# Binder substitutions at the surface of a SiaC family protein

The target is a SiaC family regulatory phosphoprotein domain-containing protein from Bacteroidota.

Target sequence: MKHINIAATEKSPRVTFDPKKYLFEMEGNSRPENVRDFFYPLIDNLKEYFDSIIYKANHKEDESIFNFNFKLEYFNSASAKFISDILVIVKNCHDNGIKIKINWYFEDGDEDMKEVGEDFSEMIAFPFNFIMVKR

Starting minibinder sequence: MSPEERAERARRQIQINFLDVLDVISERFDAALEAAEGGDDSDETREAVEKYLFLMARFLRLVRDARFRALLARDDLTAEDLIAEIAR

Co-folded model of the target and the binder:
């Protein structure tokens, strides 16, 4: 089973994908110089993993919840496109019977980040858990 | 049709149109990025990258706008019609 661990840089977030722990986490700032090089491998790995689980008709008796944690301080428009692609993948997993939580973190006072999450949640028809982080 | 049924249909249509517009912008952005990474320094390539970044930014702001949401709720508009409204 393949883990993904990408260290944060000045322009790109930390990413952890650990299926054994039912965890996907993206944290920090997202404005990578080459958005395609950063996001496509990540998206392809997510699709491949979850398609294999859905195809095998598994998880009916698995009560474990897969957590997708978005702890983003900032992301630009190019990153927003790819983040929305990831959110659509996650919604599709839910629609195919995988137990999912989307945890959208925002700093105390960052109403813009909370509103972005609320907009995404409405548009893909999937409820997010909004988690305020104190400074 | 009851008000509740009308509201539910509108929500579904908004979601359909949102995903359709997102798909079109995404495809064009991907194509422009691929050309730029292939060494195409043309003005057309640079303009395409800038255009679709601009359209994405406006799209995300407009999804809260009541007039634009009314357009998203229509079942008789194409993604191109909606993108034209974003570009106005």
């Amino acid at each position: 089973m393949k883990h993904i661990n990408i260290a944060a840089t000045e322009k790109s977030p930390r990413v952890t994908f650990d299926p054994k722990k039912y965890l996907f986490e993206m944290e920090g700032n997202s404005r990578p110089e080459n958005v395609r090089d950063f996001f496509y491998p990540l998206i392809d790995n997510l699709k491949e993993y979850f398609d294999s689980i859905i195809y095998k008709a598994n998880h009916k008796e698995d009560e474990s919840i897969f957590n997708f944690n978005f702890k983003l301080e900032y992301f630009n428009s190019a990153s927003a496109k790819f983040i929305s692609d990831i959110l659509v993948i996650v919604k599709n997993c839910h629609d195919n019977g995988i137990k999912i939580k989307i945890n959208w973190y925002f700093e105390d006072g960052d109403e813009d980040m909370k509103e972005v999450g609320e907009d995404f949640s409405e548009m893909i028809a999937f409820p997010f858990n909004f988690i305020m982080v104190k400074r | 049709m009851s008000p509740e049924e009308r509201a539910e249909r509108a929500r579904r249509q908004i979601q359909i149109n949102f995903l359709d517009v997102l798909d079109v912008i995404s495809e064009r952005f991907d194509a422009a990025l691929e050309a730029a990474e292939g060494g195409d320094d043309s003005d057309e390539t640079r303009e395409a990258v800038e255009k679709y970044l601009f359209l994405m930014a406006r799209f995300l702001r407009l999804v809260r706008d009541a007039r634009f949401r009314a357009l998203l709720a229509r079942d008789d508009l194409t993604a191109e019609d909606l993108i034209a409204e974003i570009a106005r």

All structures and binding outcomes here are computational predictions, and none comes from an assay.

## The first helix near target Lys81 and Ser84

Trial 1 changes binder aspartate 30 to glutamine, a large predicted loss. Asp30 forms a salt bridge with target Lys81, and both hydrogen bonds to and rests against target Tyr40. The variant cannot be placed reliably on the target. Glutamine can still hydrogen bond but is neutral and longer, so charge or reach probably matters here.

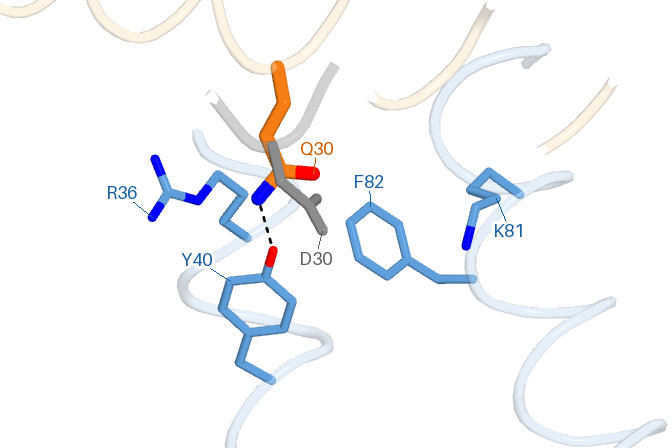
Aspartate 30 (gray) to glutamine (orange), with target Arg36, Tyr40, Lys81 and Phe82 in blue. Only one of the repeated predictions is pictured each time, with dashes for its possible hydrogen bonds; the text follows the consensus of the predictions, so the two can differ.

In trial 2, leucine 22 to asparagine is computed to be unfavorable. Binder Leu22 lies against target Ser84, and without it no dependable binding geometry emerges. A small polar amide may be a poor replacement for that nonpolar surface.

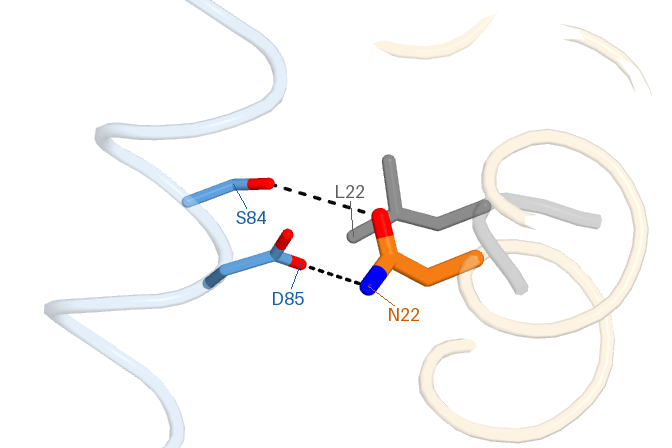
Leucine 22 to asparagine, beside target Ser84 and Asp85.

## The target's acidic helix and Met123

Trial 3 combines alanine 57 to lysine with arginine 64 to asparagine, for a predicted loss. Binder Ala57 only grazes target Ser77, whereas Arg64, in a binder loop, forms salt bridges with target Glu115 and Asp119. The variant's placement is uncertain. Losing the charge pairing is a plausible cause, though the bulkier lysine could contribute.

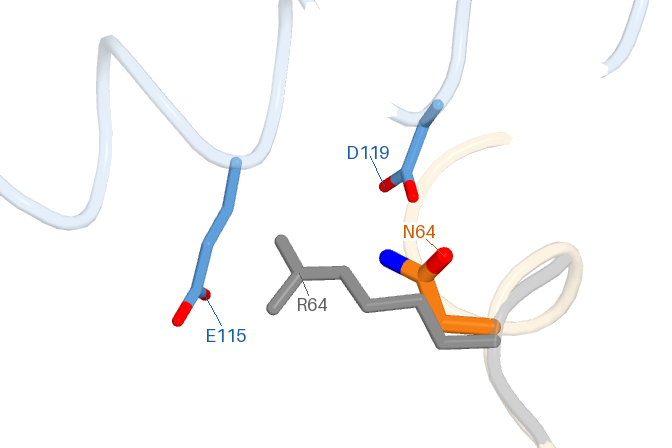
Arginine 64 to asparagine, overlaid on the baseline pose, with target Glu115 and Asp119.

Phenylalanine 18 to tyrosine, in trial 4, leaves predicted binding essentially unchanged. Either ring sits against target Met123, and the hydroxyl appears to add nothing. The starting design remains the baseline.

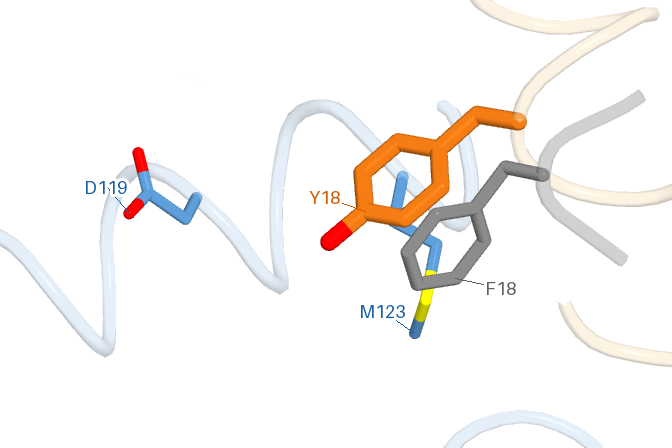
Phenylalanine 18 to tyrosine, with target Asp119 and Met123.

Trial 5 changes glutamate 37 to glutamine and methionine 56 to phenylalanine, and the result is a large predicted gain. Binder Gln37 keeps the hydrogen bond to target Asn34, adds contact with target Arg36, and no longer puts a negative charge near target Asp37. Where the methionine met target Lys81, the phenyl ring also reaches target Ala80, Ser84 and Met123.

Other contacts rearrange: binder Leu22 trades target Ser84 for Met123, binder Ile14 leaves that methionine, and binder Phe29 gains target Phe82. Less repulsion and broader packing could both help, but their shares cannot be separated. Both substitutions enter the baseline.

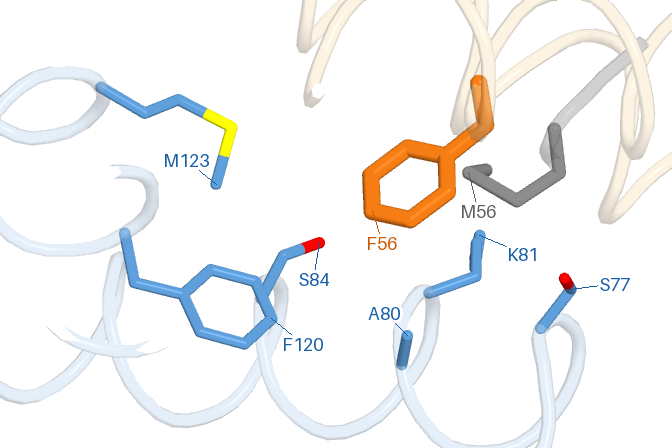
Methionine 56 to phenylalanine, among target Ala80, Lys81, Ser84 and Met123.

In trial 6, serine 26 to tryptophan with arginine 64 to glutamate is computed to be strongly unfavorable. In this baseline, binder Ser26 lightly touches target Lys81 and Asp85, while binder Arg64 pairs with target Glu118 and Asp119. No trustworthy pose is found for the variant. The glutamate would probably be repelled by those acids, and tryptophan may not fit the serine's space.

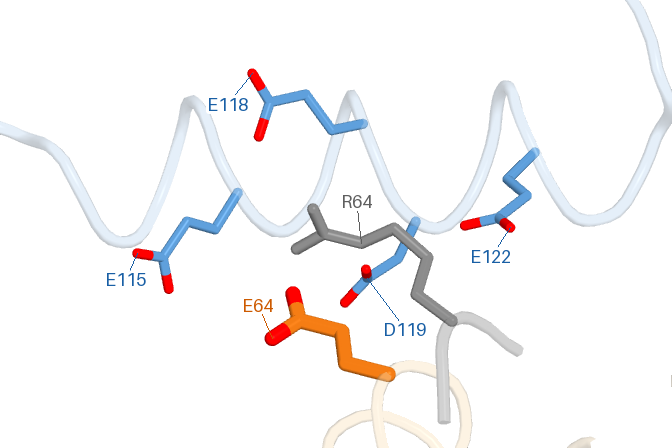
Arginine 64 to glutamate, with target Glu115, Glu118, Asp119 and Glu122.

Trial 7, leucine 33 to valine plus phenylalanine 59 to valine, gives a large predicted loss. Binder position 33 keeps target Arg36 but exchanges Phe82 for Tyr40. Position 59 loses its hold on target Met123, as do binder Leu60 and Val63. The smaller side chains seem to leave the hydrophobic interface underfilled, and valine is also less suited to helices.

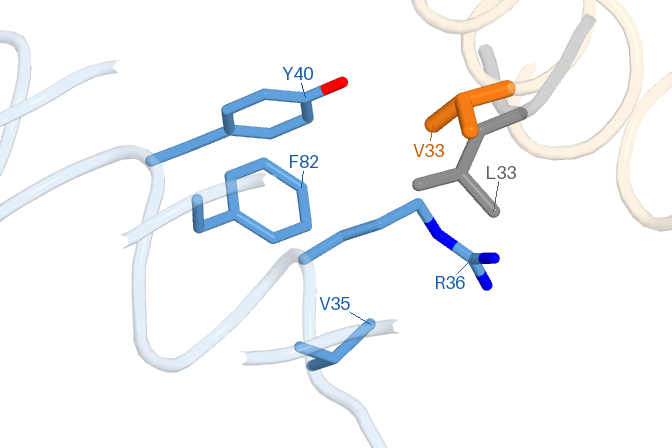
Leucine 33 to valine, with target Val35, Arg36, Tyr40 and Phe82.

Arginine 61 to serine and valine 63 to histidine, together in trial 8, are computed to be strongly unfavorable. Serine gives up only a marginal contact with target Asp119. Binder Val63 nestles against target Asp119, Glu122 and Met123; histidine hydrogen bonds to the acids but loses the methionine, which binder Phe59 also leaves. The new polar bonds apparently do not repay the lost packing.

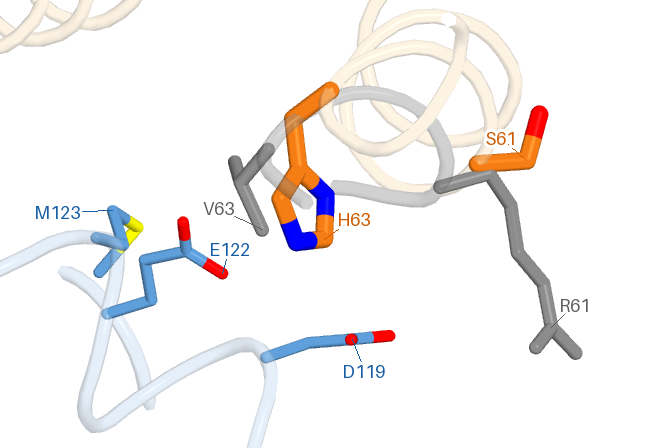
Valine 63 to histidine and arginine 61 to serine, with target Asp119, Glu122 and Met123.

## Around target Arg36, Ser77 and Phe82

Trial 9 changes glutamate 34 to aspartate and alanine 57 to aspartate, a predicted gain. Binder Glu34 only skims target Arg36, but the shorter aspartate forms a salt bridge with it and engages target Tyr40 through packing and a hydrogen bond. Binder Asp57 turns a faint contact with target Ser77 into a hydrogen bond. Either carboxylate could account for the gain, and both are carried forward.

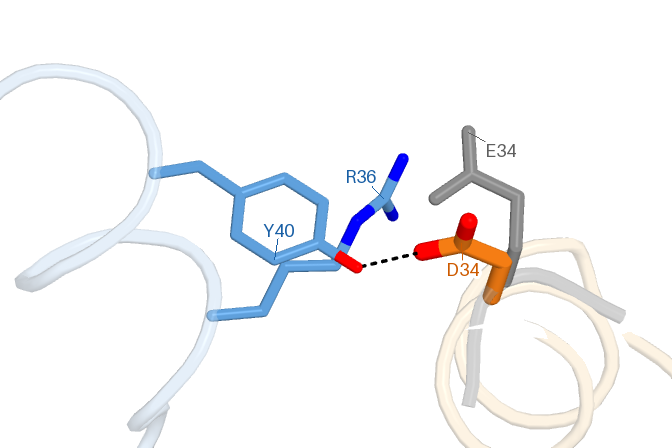
Glutamate 34 to aspartate, with target Arg36 and Tyr40.

In trial 10, phenylalanine 29 to methionine with arginine 69 to tyrosine produces a large predicted loss. Methionine retains the ring's contact with target Lys81 but not with Phe82. Tyrosine offers target Glu122 a hydrogen bond in place of a salt bridge. The missing aromatic contact, the missing charge or both may be responsible.

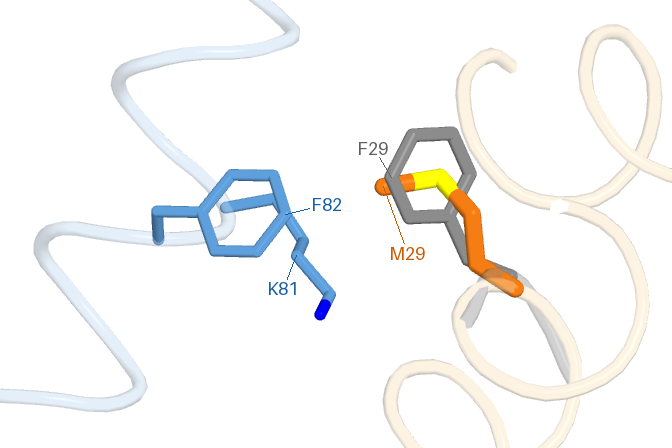
Phenylalanine 29 to methionine, with target Lys81 and Phe82.

Leucine 53 to glycine, trial 11, is computed to be about neutral and is not kept. The leucine covers target Ser77 and Ala78, while glycine hardly reaches Ser77. Binder Phe29 leaves target Phe82 to take over those contacts, which may compensate. Binder Asp30 also switches its salt bridge from target Lys81 to Arg36.

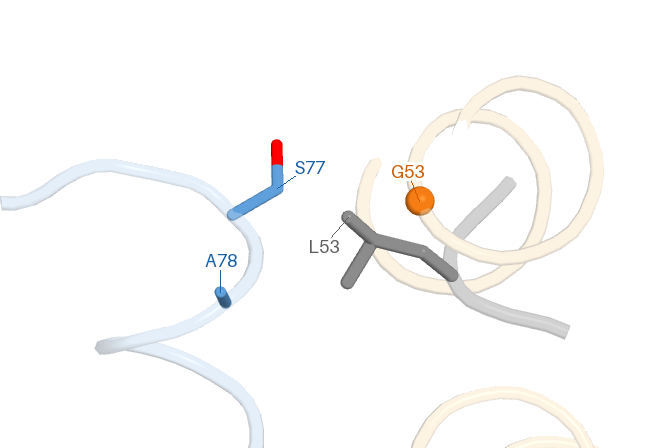
Leucine 53 to glycine, with target Ser77 and Ala78.

## Along the binder's first and second helices

Trial 12 changes alanine 7 to arginine, with no appreciable predicted effect. Neither side chain makes lasting contact with the target, and the baseline stands.

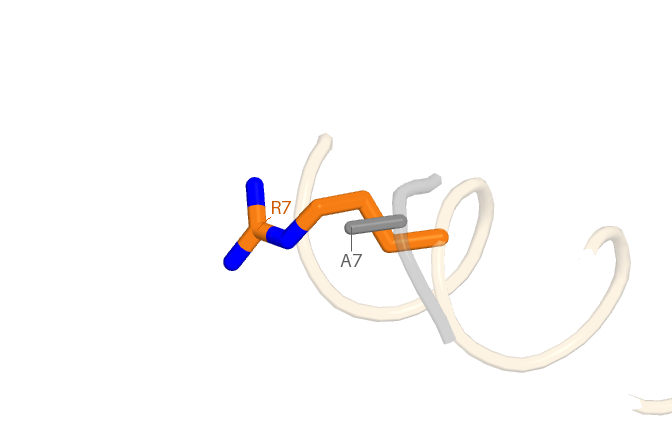
Alanine 7 to arginine, with no target residue near enough to draw.

Trial 13 pairs aspartate 30 to glutamine with leucine 53 to histidine, a large predicted loss. The binder shifts on the target. Its Gln30 lies against target Val35 and Ala78, without the salt bridge to Lys81, and its His53 leaves target Ser77 and Ala78 for a glancing contact with Tyr74. Binder Ser26 also loses its hydrogen bond to target Lys81. Given trial 1, glutamine is the likelier cause, although histidine is not tested alone.

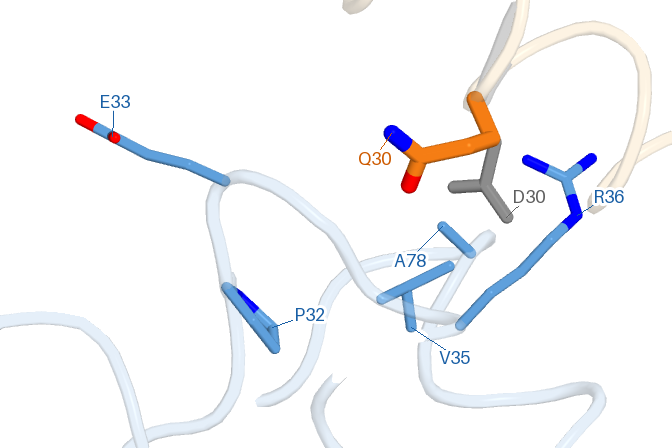
Aspartate 30 to glutamine, with the old binder overlaid on the new pose near target Val35, Arg36 and Ala78.

In trial 14, leucine 53 to serine with valine 63 to leucine is computed to be unfavorable. Serine replaces packing with a hydrogen bond to target Ser77, and binder Phe29 and Asp30 rearrange much as in trial 11. Binder Leu63 keeps target Met123 but loses Asp119 and Glu122. Since glycine is tolerated at 53, a poorer fit at 63 is the more plausible explanation.

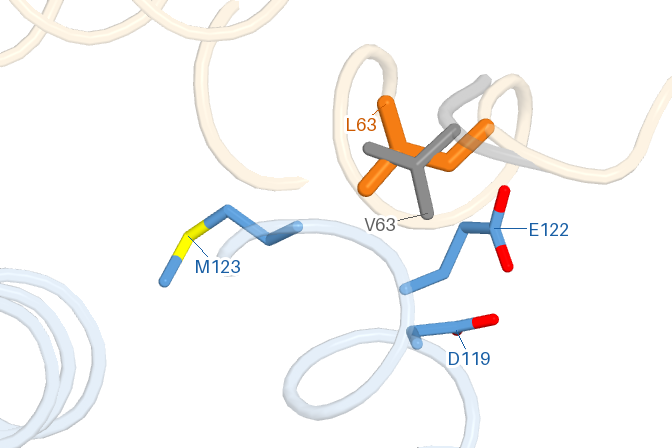
Valine 63 to leucine, with target Asp119, Glu122 and Met123.

## The first helix at target Arg36 and Met123

Aspartate 34 to phenylalanine and glutamine 37 to glutamate give a predicted loss in trial 15. The ring leans on target Arg36 but forfeits the aspartate's salt bridge and its hydrogen bond to target Tyr40. Binder Glu37 forms its own salt bridge with that arginine, yet loses the hydrogen bond to target Asn34 and returns a negative charge near target Asp37. The new pairing seems insufficient to cover these costs.

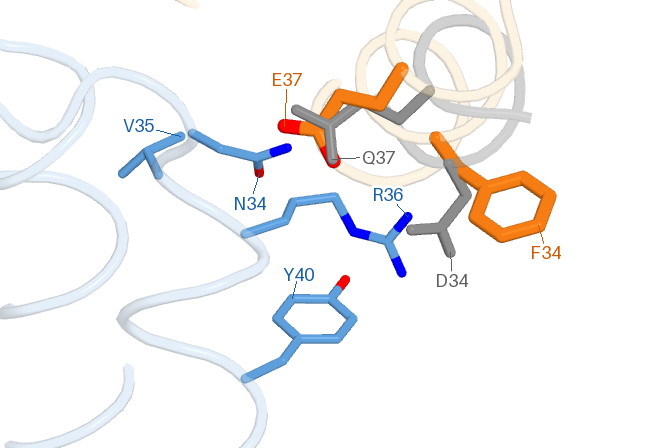
Glutamine 37 to glutamate and aspartate 34 to phenylalanine, with target Asn34, Arg36 and Tyr40.

Trial 16, aspartate 34 to alanine with glutamine 37 to phenylalanine, is computed to be unfavorable. Alanine scarcely reaches target Arg36, and phenylalanine rests on target Asn34 and Arg36 without glutamine's hydrogen bond. Although binder Asp30 picks up a hydrogen bond to target Tyr40, this patch appears to prefer the polar pair.

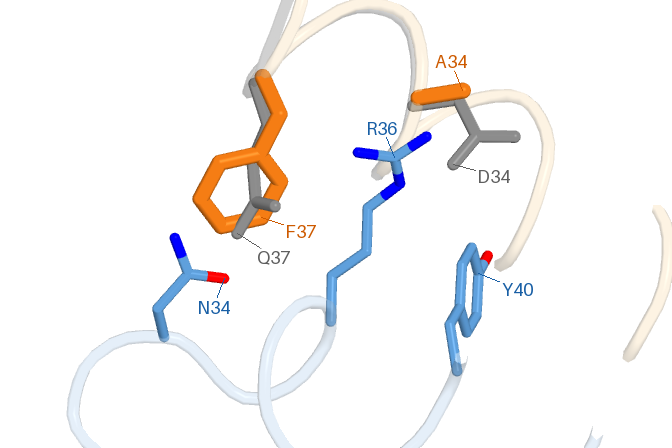
Glutamine 37 to phenylalanine and aspartate 34 to alanine, with target Asn34, Arg36 and Tyr40.

Trial 17 changes phenylalanine 18 to isoleucine, a predicted gain. In the baseline the ring lies against target Glu122, whereas isoleucine contacts target Met123. Binder Arg64 also gains packing against target Glu118. The branched aliphatic side chain plausibly finds a better partner in methionine than the ring has in glutamate, and the substitution is kept.

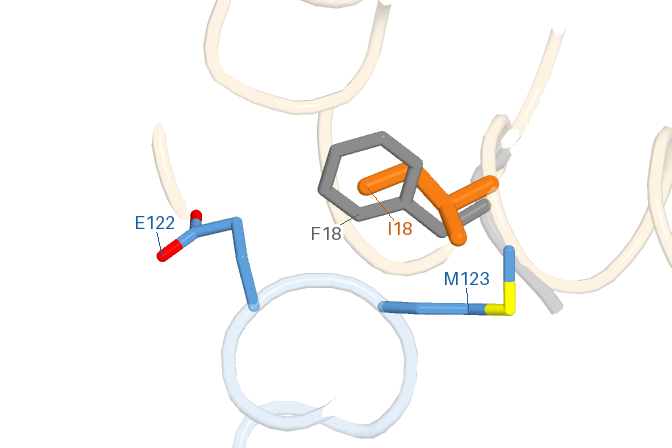
Phenylalanine 18 to isoleucine, with target Glu122 and Met123.

## The interface as a whole

The best design carries Ile18, Asp34, Gln37, Phe56 and Asp57, together a large predicted gain over the start, and its interface is modelled with confidence.

Final sequence: MSPEERAERARRQIQINILDVLDVISERFDAALDAAQGGDDSDETREAVEKYLFLFDRFLRLVRDARFRALLARDDLTAEDLIAEIAR

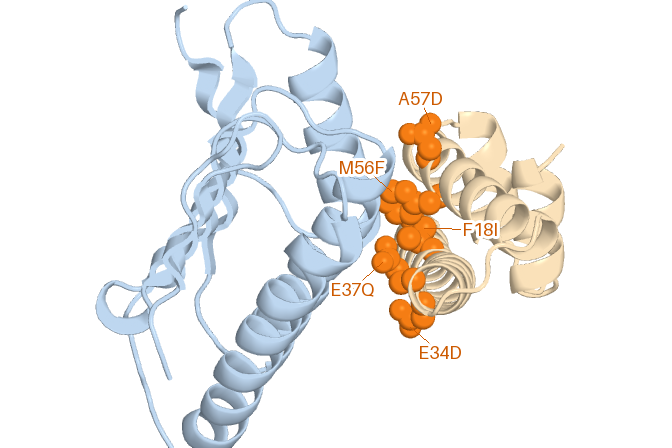
The final complex, with the target pale blue, the binder pale orange and the substituted side chains as orange spheres.

The predictions favor nonpolar packing around target Met123, supplied by binder Ile18, Leu22, Phe59, Leu60 and Val63. Single substitutions support isoleucine over phenylalanine at 18 and leucine over asparagine at 22. Across target Ala80 to Ser84, the favored design uses bulky hydrophobic side chains, binder Phe29, Leu33 and Phe56, though the evidence for these comes from paired substitutions.

Around this packing, the predictions favor complementary polar groups. The clearest case is binder Asp30, near target Lys81. Paired trials also point to binder Asp34 at target Arg36 and Tyr40, a neutral binder Gln37 at target Asn34, binder Asp57 at target Ser77, and binder Arg64 and Arg69 facing target Glu118, Asp119 and Glu122.

Binder positions 7 and 53 tolerate arginine and glycine, respectively. Elsewhere, the predictions argue against glutamine at 30, acids at 37 or 64, a nonpolar pair at 34 and 37, and smaller or polar replacements that give up packing on target Met123.